# Design review: a minibinder for a bacterial ACT domain-containing protein

The target is a bacterial ACT domain-containing protein, and the sequence used here may be a single domain of it.

Target sequence: MNGETDLATLLKNMQPSCDRRMFVFCSIDETRYKQLKIVPMGIFRETEGITIIASQEDADLEALPYSDIWALITLTVHSSLTAIGFLAAVTQKLAAAGISVNAISAYYHDHLFIPWNDRDRALNLLMDLRNGISPSFPLW

The site combines an exposed stretch of β-sheet with a neighboring helix and loops. The binder, 63 residues long, meets it mainly through its third strand and first helix.

Starting binder: MILIGLITQNKKGEFAVDYVEAINVYKLPKIDKAMDRNFKKYTKKYAKKGITVRGVNALQVPN

Here is the predicted structure of the unmutated complex.
């Protein structure tokens, strides 16, 4: 099996799936982090502090502040770093539609955090992108 | 499962994420230990290659 380097093949074969949970990003310091009783969906240790991604339910249980609510859409095609053009095409399609994206490129899959209220639109646009690999364009 | 990743920067200033361990333990102290262990290990290992480890992450992903 050859690695997928063809953008059109990657787009055609992606299978977006949306987690049913609402997610939030929280910025916390080390003292607060050590007091967490939940296991965050994501933990990012940065120079400025610690960012966690948690379900809204978990964040509320911890009384953590947040502003925006996000949906998680996972693309189920191989997300190797050599396929950077794939993620760029995906995020460009969503951005052209005015949809904010926080993308996390994991070794095996790309994960997109989309504003919660845009999740259905985002899924439809991703399906359009998947299905538009061979459009008929009369360019004369 | 939980993926442990390193945020790296090469000599050209290019960033990458390198996932180095997967664990199936959903307890924060164990996740923290895995993050700390890999951060220390790969900071030394990658320094020999001129690669700087800028951060460490942990992500829950489907199996």

Binder Val56, Ala58 and Gln60 pair backbone to backbone with target Arg45, Ile43 and Met41. Alternating with them, binder Asn57, Leu59 and Val61 rest against target Phe44, Ile104 and His111. The binder's helix contributes Leu28, Asp32 and Met35, and its second strand contributes Tyr19.

All structures here are computed models, and all binding outcomes are predictions drawn from them rather than measurements. Each candidate is made from the current lead and compared with it, beginning with the starting binder.

## L59E/V61A

Following L59E/V61A, the target is predicted to be bound far more weakly than by the current lead. Binder Leu59 and Val61 originally lie against target Ile104 and His111, whereas the candidate has no reliable placement. A charge beside isoleucine and a shorter side chain beside histidine could both cost nonpolar contact, but their effects cannot be separated.

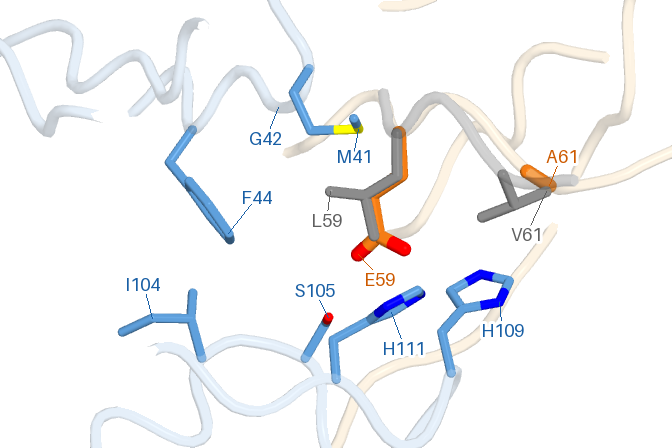
L59E/V61A near target Ile104 and His111, with old side chains in gray, new ones in orange and target residues in blue. Each close-up shows one of several predicted models, with close polar atoms joined by dashes; only those that persist from model to model count as bonds in the text.

## M35L/V61I

I'd call M35L/V61I a loser for predicted binding. Binder Met35 sits against target Ile43 and Arg45, which leucine only grazes, and binder Ile61 keeps little of valine's contact with target His111. Both edits preserve hydrophobicity, so shape seems to matter at one or both positions.

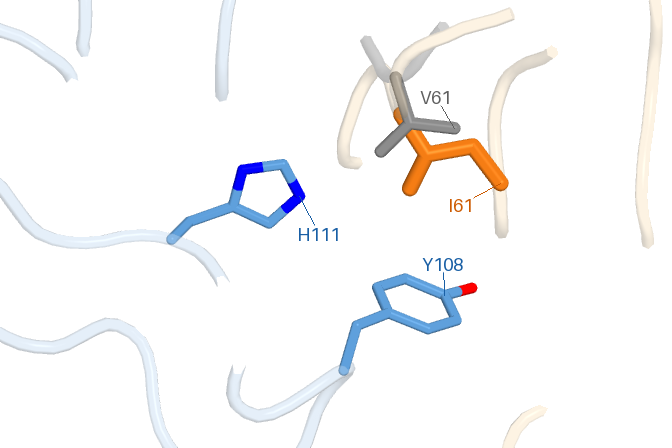
V61I beside target Tyr108 and His111.

## Y19W

When it comes to Y19W, modeled binding stays about where it was. Tryptophan keeps the tyrosine's contact with target Ala106 and adds a hydrogen bond to the backbone of target Ser105. Either aromatic side chain appears to fit, but the added bond brings no clear gain, and the edit is not kept.

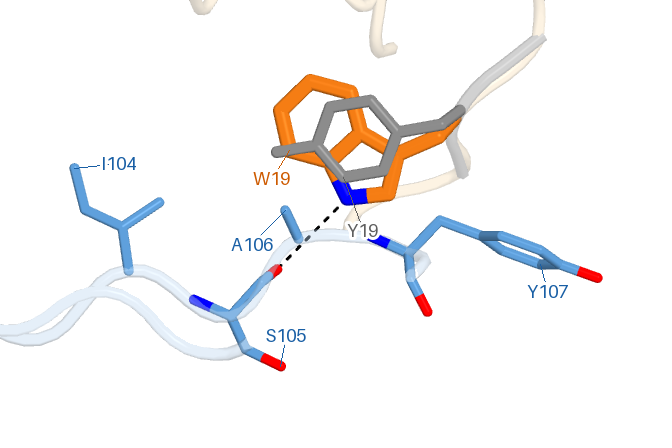
Y19W beside target Ser105, Ala106 and Tyr107.

## V61S

Here's what V61S does to this binder: it leaves predicted affinity essentially unchanged. Valine leans on target His111, while the smaller, polar serine makes no lasting target contact. This suggests that the valine contact contributes little. The starting binder remains the current lead.

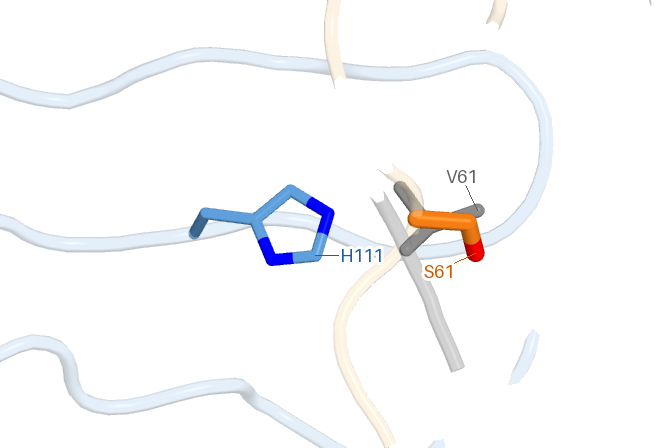
V61S beside target His111.

## L28Y/I31L

Following L28Y/I31L, the target is expected to be bound much less well. In the current lead, binder Leu28 nestles against target Tyr33 and Leu36, and binder Ile31 brushes target Val39 and Ile43. The candidate cannot be placed with confidence. Tyrosine may crowd the patch, or the new leucine may alter how the helix sits.

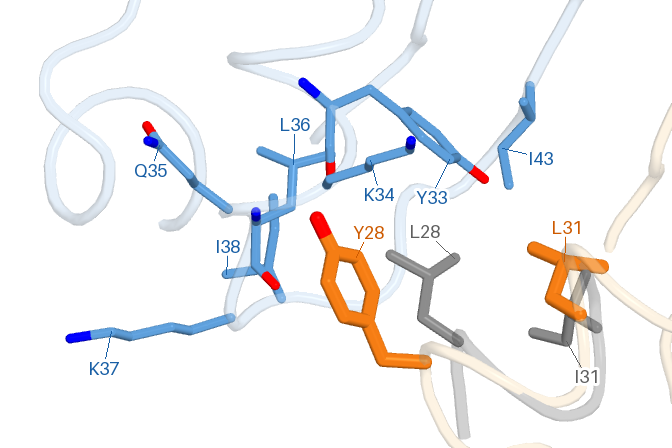
L28Y/I31L overlaid on the earlier design's pose, near target Tyr33, Leu36 and Ile43.

## Q60L

I'd call Q60L a step down in predicted binding. Besides pairing with and resting against target Met41, binder Gln60 hydrogen-bonds to the backbone of target Val39 and Pro40. Leucine has no side-chain amide to offer that loop, which may explain why the candidate's binding arrangement is uncertain.

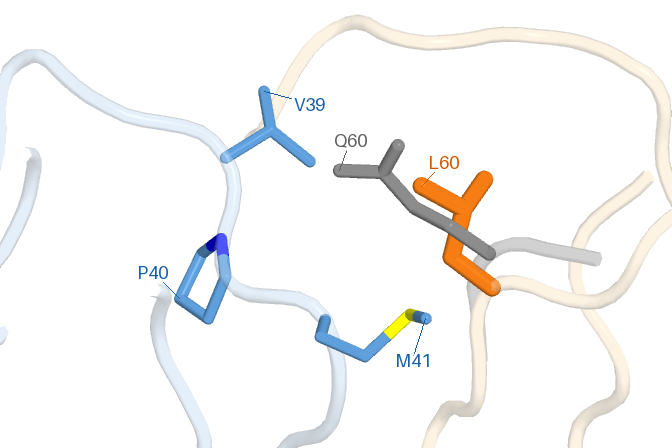
Q60L beside target Val39, Pro40 and Met41.

## Q60Y

With Q60Y, computed binding gets far worse. No dependable complex emerges to show what replaces glutamine's bonds to target Val39 and Pro40. Tyrosine can donate a hydrogen bond, but from the end of a rigid ring. Together with the leucine result, this suggests that the loop suits glutamine's reach as well as its polarity.

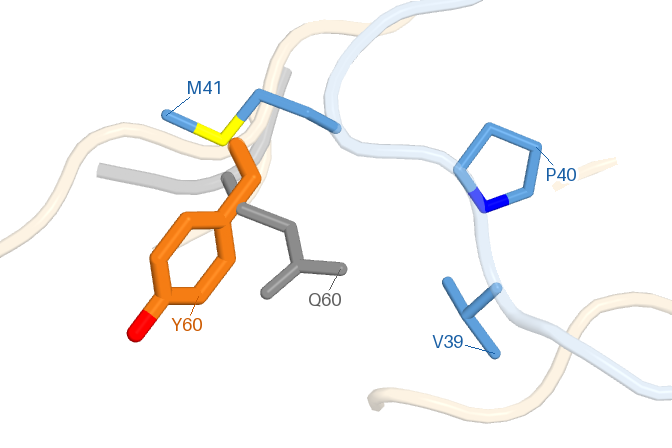
Q60Y beside target Val39, Pro40 and Met41.

## Y19I/D32V

Here's what Y19I/D32V does: it sharply lowers predicted affinity. Binder Tyr19 normally contacts target Ala106, while binder Asp32 touches and hydrogen-bonds to target Tyr33. The candidate's position on the target is unresolved. It loses both an aromatic ring and a hydrogen-bond acceptor, and either loss could be responsible.

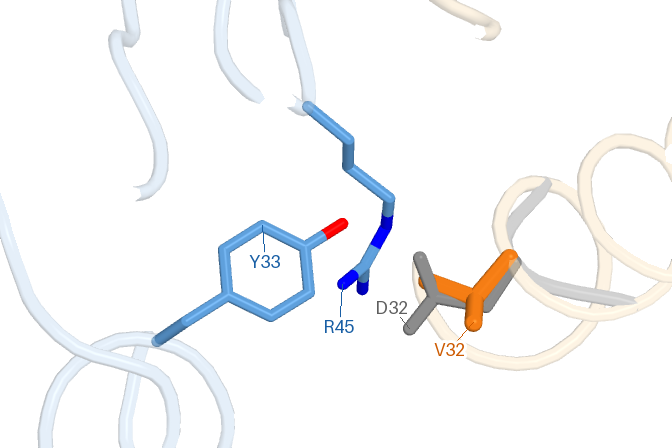
D32V overlaid on the earlier design's pose, near target Tyr33 and Arg45.

## L28M/N57K

Following L28M/N57K, the target is predicted to be held less tightly. Binder Met28 retains target Tyr33 as a partner but trades Leu36 for Val39 and Ile43. Binder Lys57 meets target Phe44, as asparagine does, and binder Tyr19 gains a hydrogen bond to the backbone of target Ser105. These contacts do not readily explain the decline.

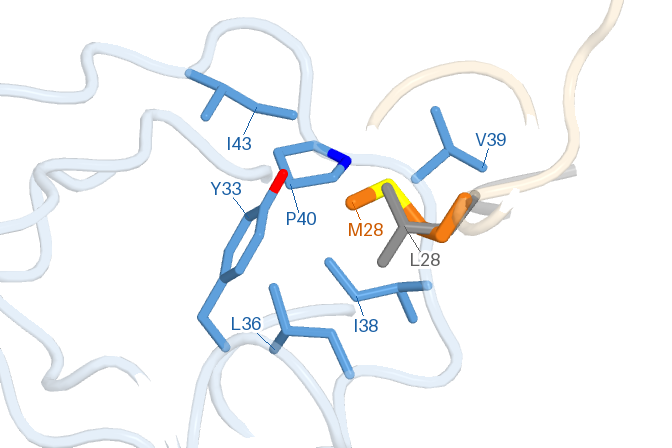
L28M among target Tyr33, Leu36, Val39 and Ile43.

## M35E/L59S

I'd call M35E/L59S a heavy loss for modeled binding. Binder Met35 covers target Ile43 and Arg45, and binder Leu59 covers target Ile104, but their replacements yield no trustworthy complex. Although glutamate could in principle pair with arginine, the combined loss of hydrophobic surface probably matters more.

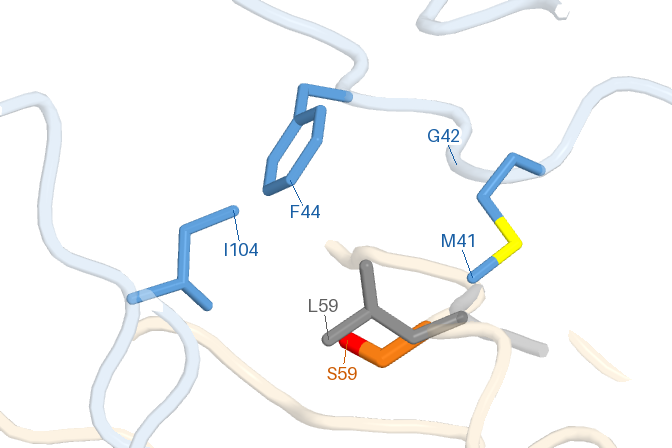
L59S overlaid on the earlier design's pose, near target Phe44 and Ile104.

## A16I/L28A

As for A16I/L28A, predicted binding gets much worse. Binder Ala16 has no consistent target contact, whereas binder Leu28 engages target Tyr33 and Leu36. The candidate finds no well-defined placement. Trimming that leucine is a plausible cause, though a bulkier residue at position 16 could also disturb the binder's fold.

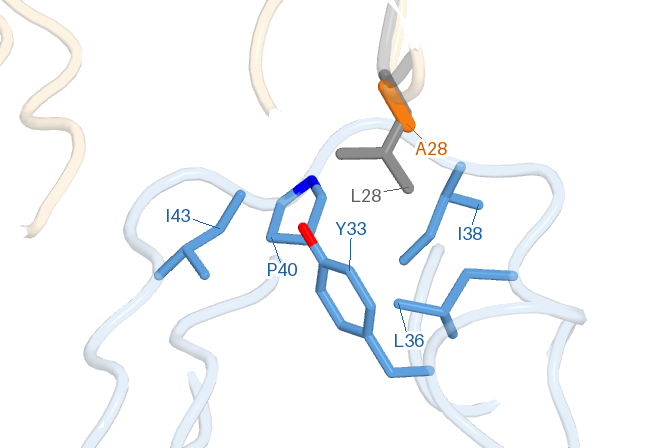
L28A overlaid on the earlier design's pose, near target Tyr33 and Leu36.

## A58L

Here's what A58L does to this binder: it greatly lowers expected affinity. Binder Ala58 lies against target Ile43 and pairs with its backbone, in the middle of the joined strands. With leucine the complex is poorly defined, perhaps because the larger side chain holds the strands apart. The current lead is still the starting binder.

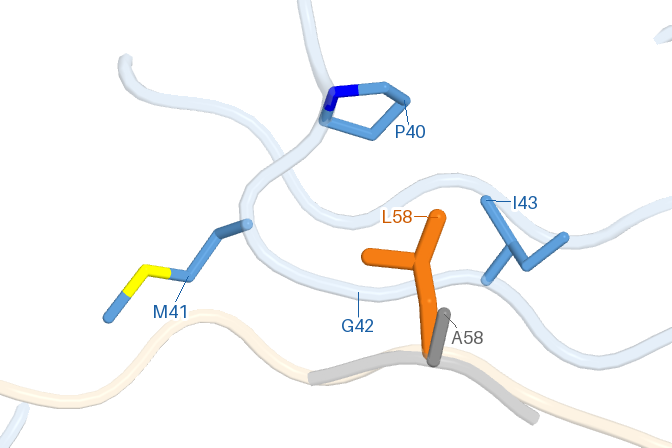
A58L beside target Pro40, Met41, Gly42 and Ile43.

## N57L

Following N57L, the target is predicted to be bound better than by the current lead. Both side chains contact target Phe44, but nonpolar leucine is probably a better partner for the ring than an amide. Binder Tyr19 also gains a hydrogen bond to the backbone of target Ser105, though that bond appears in the less favored L28M/N57K too. N57L is carried forward.

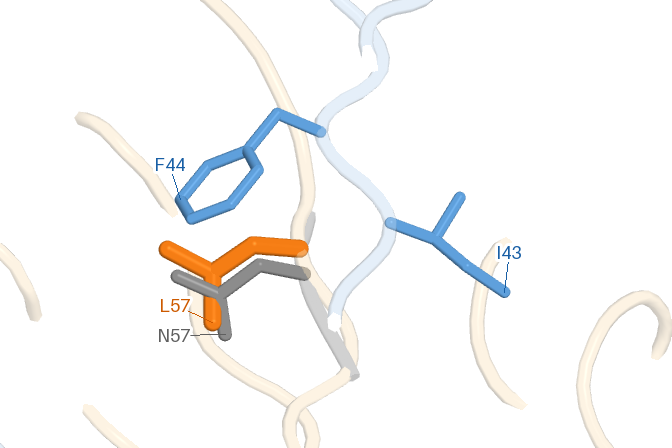
N57L beside target Ile43 and Phe44.

## L57Y

I'd call L57Y neutral for predicted binding. Tyrosine maintains the contact with target Phe44, while binder Ala58 loses its packing against target Ile43. The phenylalanine seems to accept either an aliphatic or an aromatic partner. The current lead keeps Leu57.

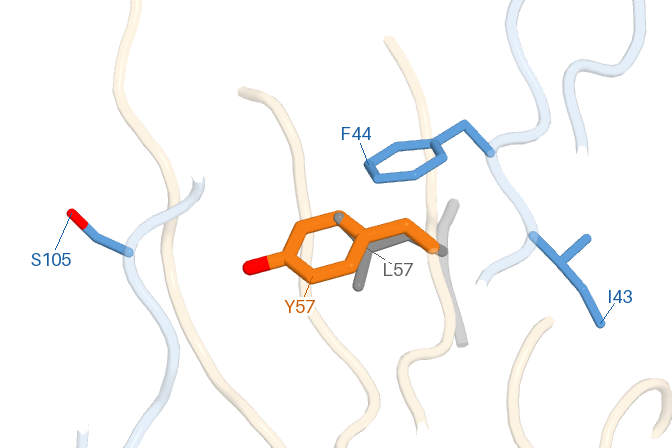
L57Y beside target Ile43, Phe44 and Ser105.

## Y19W/V61T

When it comes to Y19W/V61T, computed binding gets better. Binder Trp19 keeps the hydrogen bond to the backbone of target Ser105, and its packing shifts from target Ser105 and Ala106 to Ala106 and Tyr107. Binder Thr61 hydrogen-bonds to target His111, where valine in the current lead only skims target Ala106 and His111. Binder Pro62 also settles against target His109.

Y19W alone is neutral in the starting binder, but neither edit is tested singly alongside Leu57, so the credit belongs to the pair. Both are carried forward.

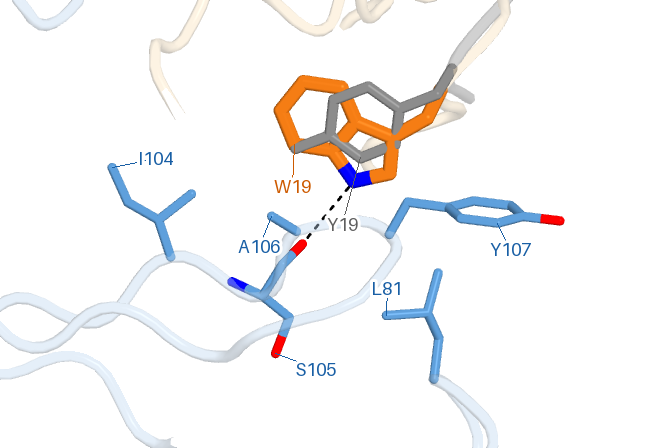
Y19W near target Ile104, Ser105, Ala106 and Tyr107.

## L28W/V56Q

Following L28W/V56Q, the target is expected to be bound far less well. Binder Leu28 fits against target Tyr33 and Leu36, and binder Val56 both touches and pairs with target Arg45. The candidate's own contacts are too uncertain to read. Tryptophan may be too large, and glutamine gives up valine's strong preference for a strand.

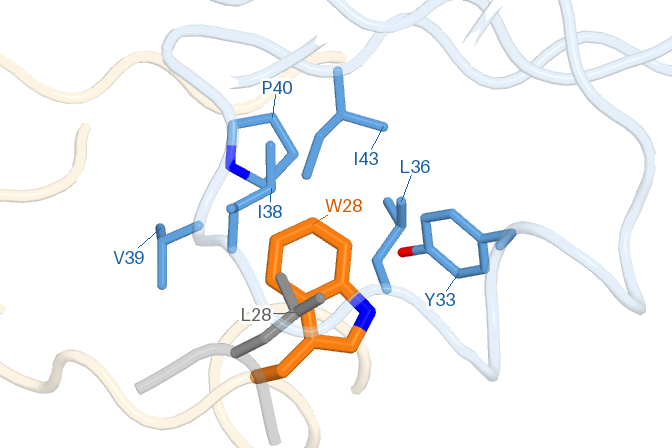
L28W among target Tyr33, Leu36, Ile38 and Ile43.

## T61V/P62D

I'd call T61V/P62D a major loss for predicted binding. Binder Val61 still contacts target His111 but cannot make threonine's hydrogen bond. Binder Asp62 scarcely reaches target His109, losing proline's packing and backbone hydrogen bond. Valine is tolerated in earlier leads, which casts suspicion on removing the rigid proline, but neither edit is isolated. Neither is kept.

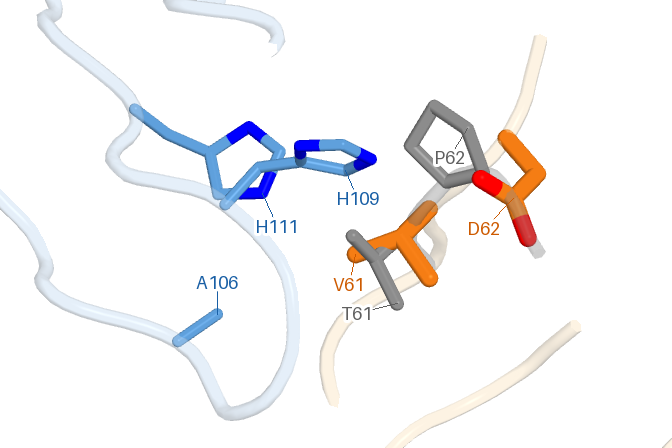
T61V/P62D beside target Ala106, His109 and His111.

## The design with Y19W/N57L/V61T

The best design overall carries Y19W/N57L/V61T. It is predicted to bind far better than the starting binder, and its interface is modeled with confidence.

Final binder: MILIGLITQNKKGEFAVDWVEAINVYKLPKIDKAMDRNFKKYTKKYAKKGITVRGVLALQTPN

The original strand pairing and helix contacts persist. On the binder's first strand, Met1 meets target Tyr108, Leu3 meets target Ala106 and Tyr107, and Ile7 meets target Glu46.

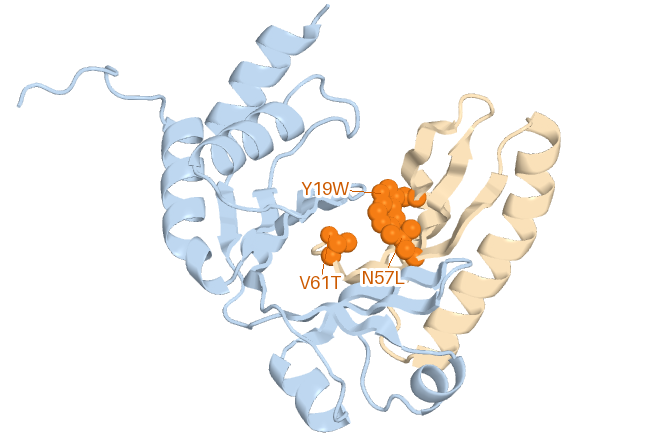
The whole final complex, with the target in pale blue, the binder in pale orange and the Y19W/N57L/V61T side chains as orange spheres.

## What this target wants

The predictions favor a binder strand paired along target Met41 to Arg45. Single edits give the firmest guidance: a small alanine at binder position 58, glutamine at 60 to reach the target's loop backbone, and leucine or tyrosine at 57 against target Phe44.

Evidence from paired edits is less specific. It favors binder Trp19 together with Thr61, facing target Ser105 to Tyr107 and His111 respectively, and binder Pro62 against target His109. It also supports keeping the binder's nonpolar Leu28, Met35, Val56 and Leu59, with Asp32 as a hydrogen-bond partner for target Tyr33.

The predictions argue against bulk at binder position 58 and against leucine or tyrosine at 60. More tentatively, they discourage charged or small polar residues at 59 and replacing Leu28 or Met35. Every candidate that changes these positions fares worse, though always with a second edit present.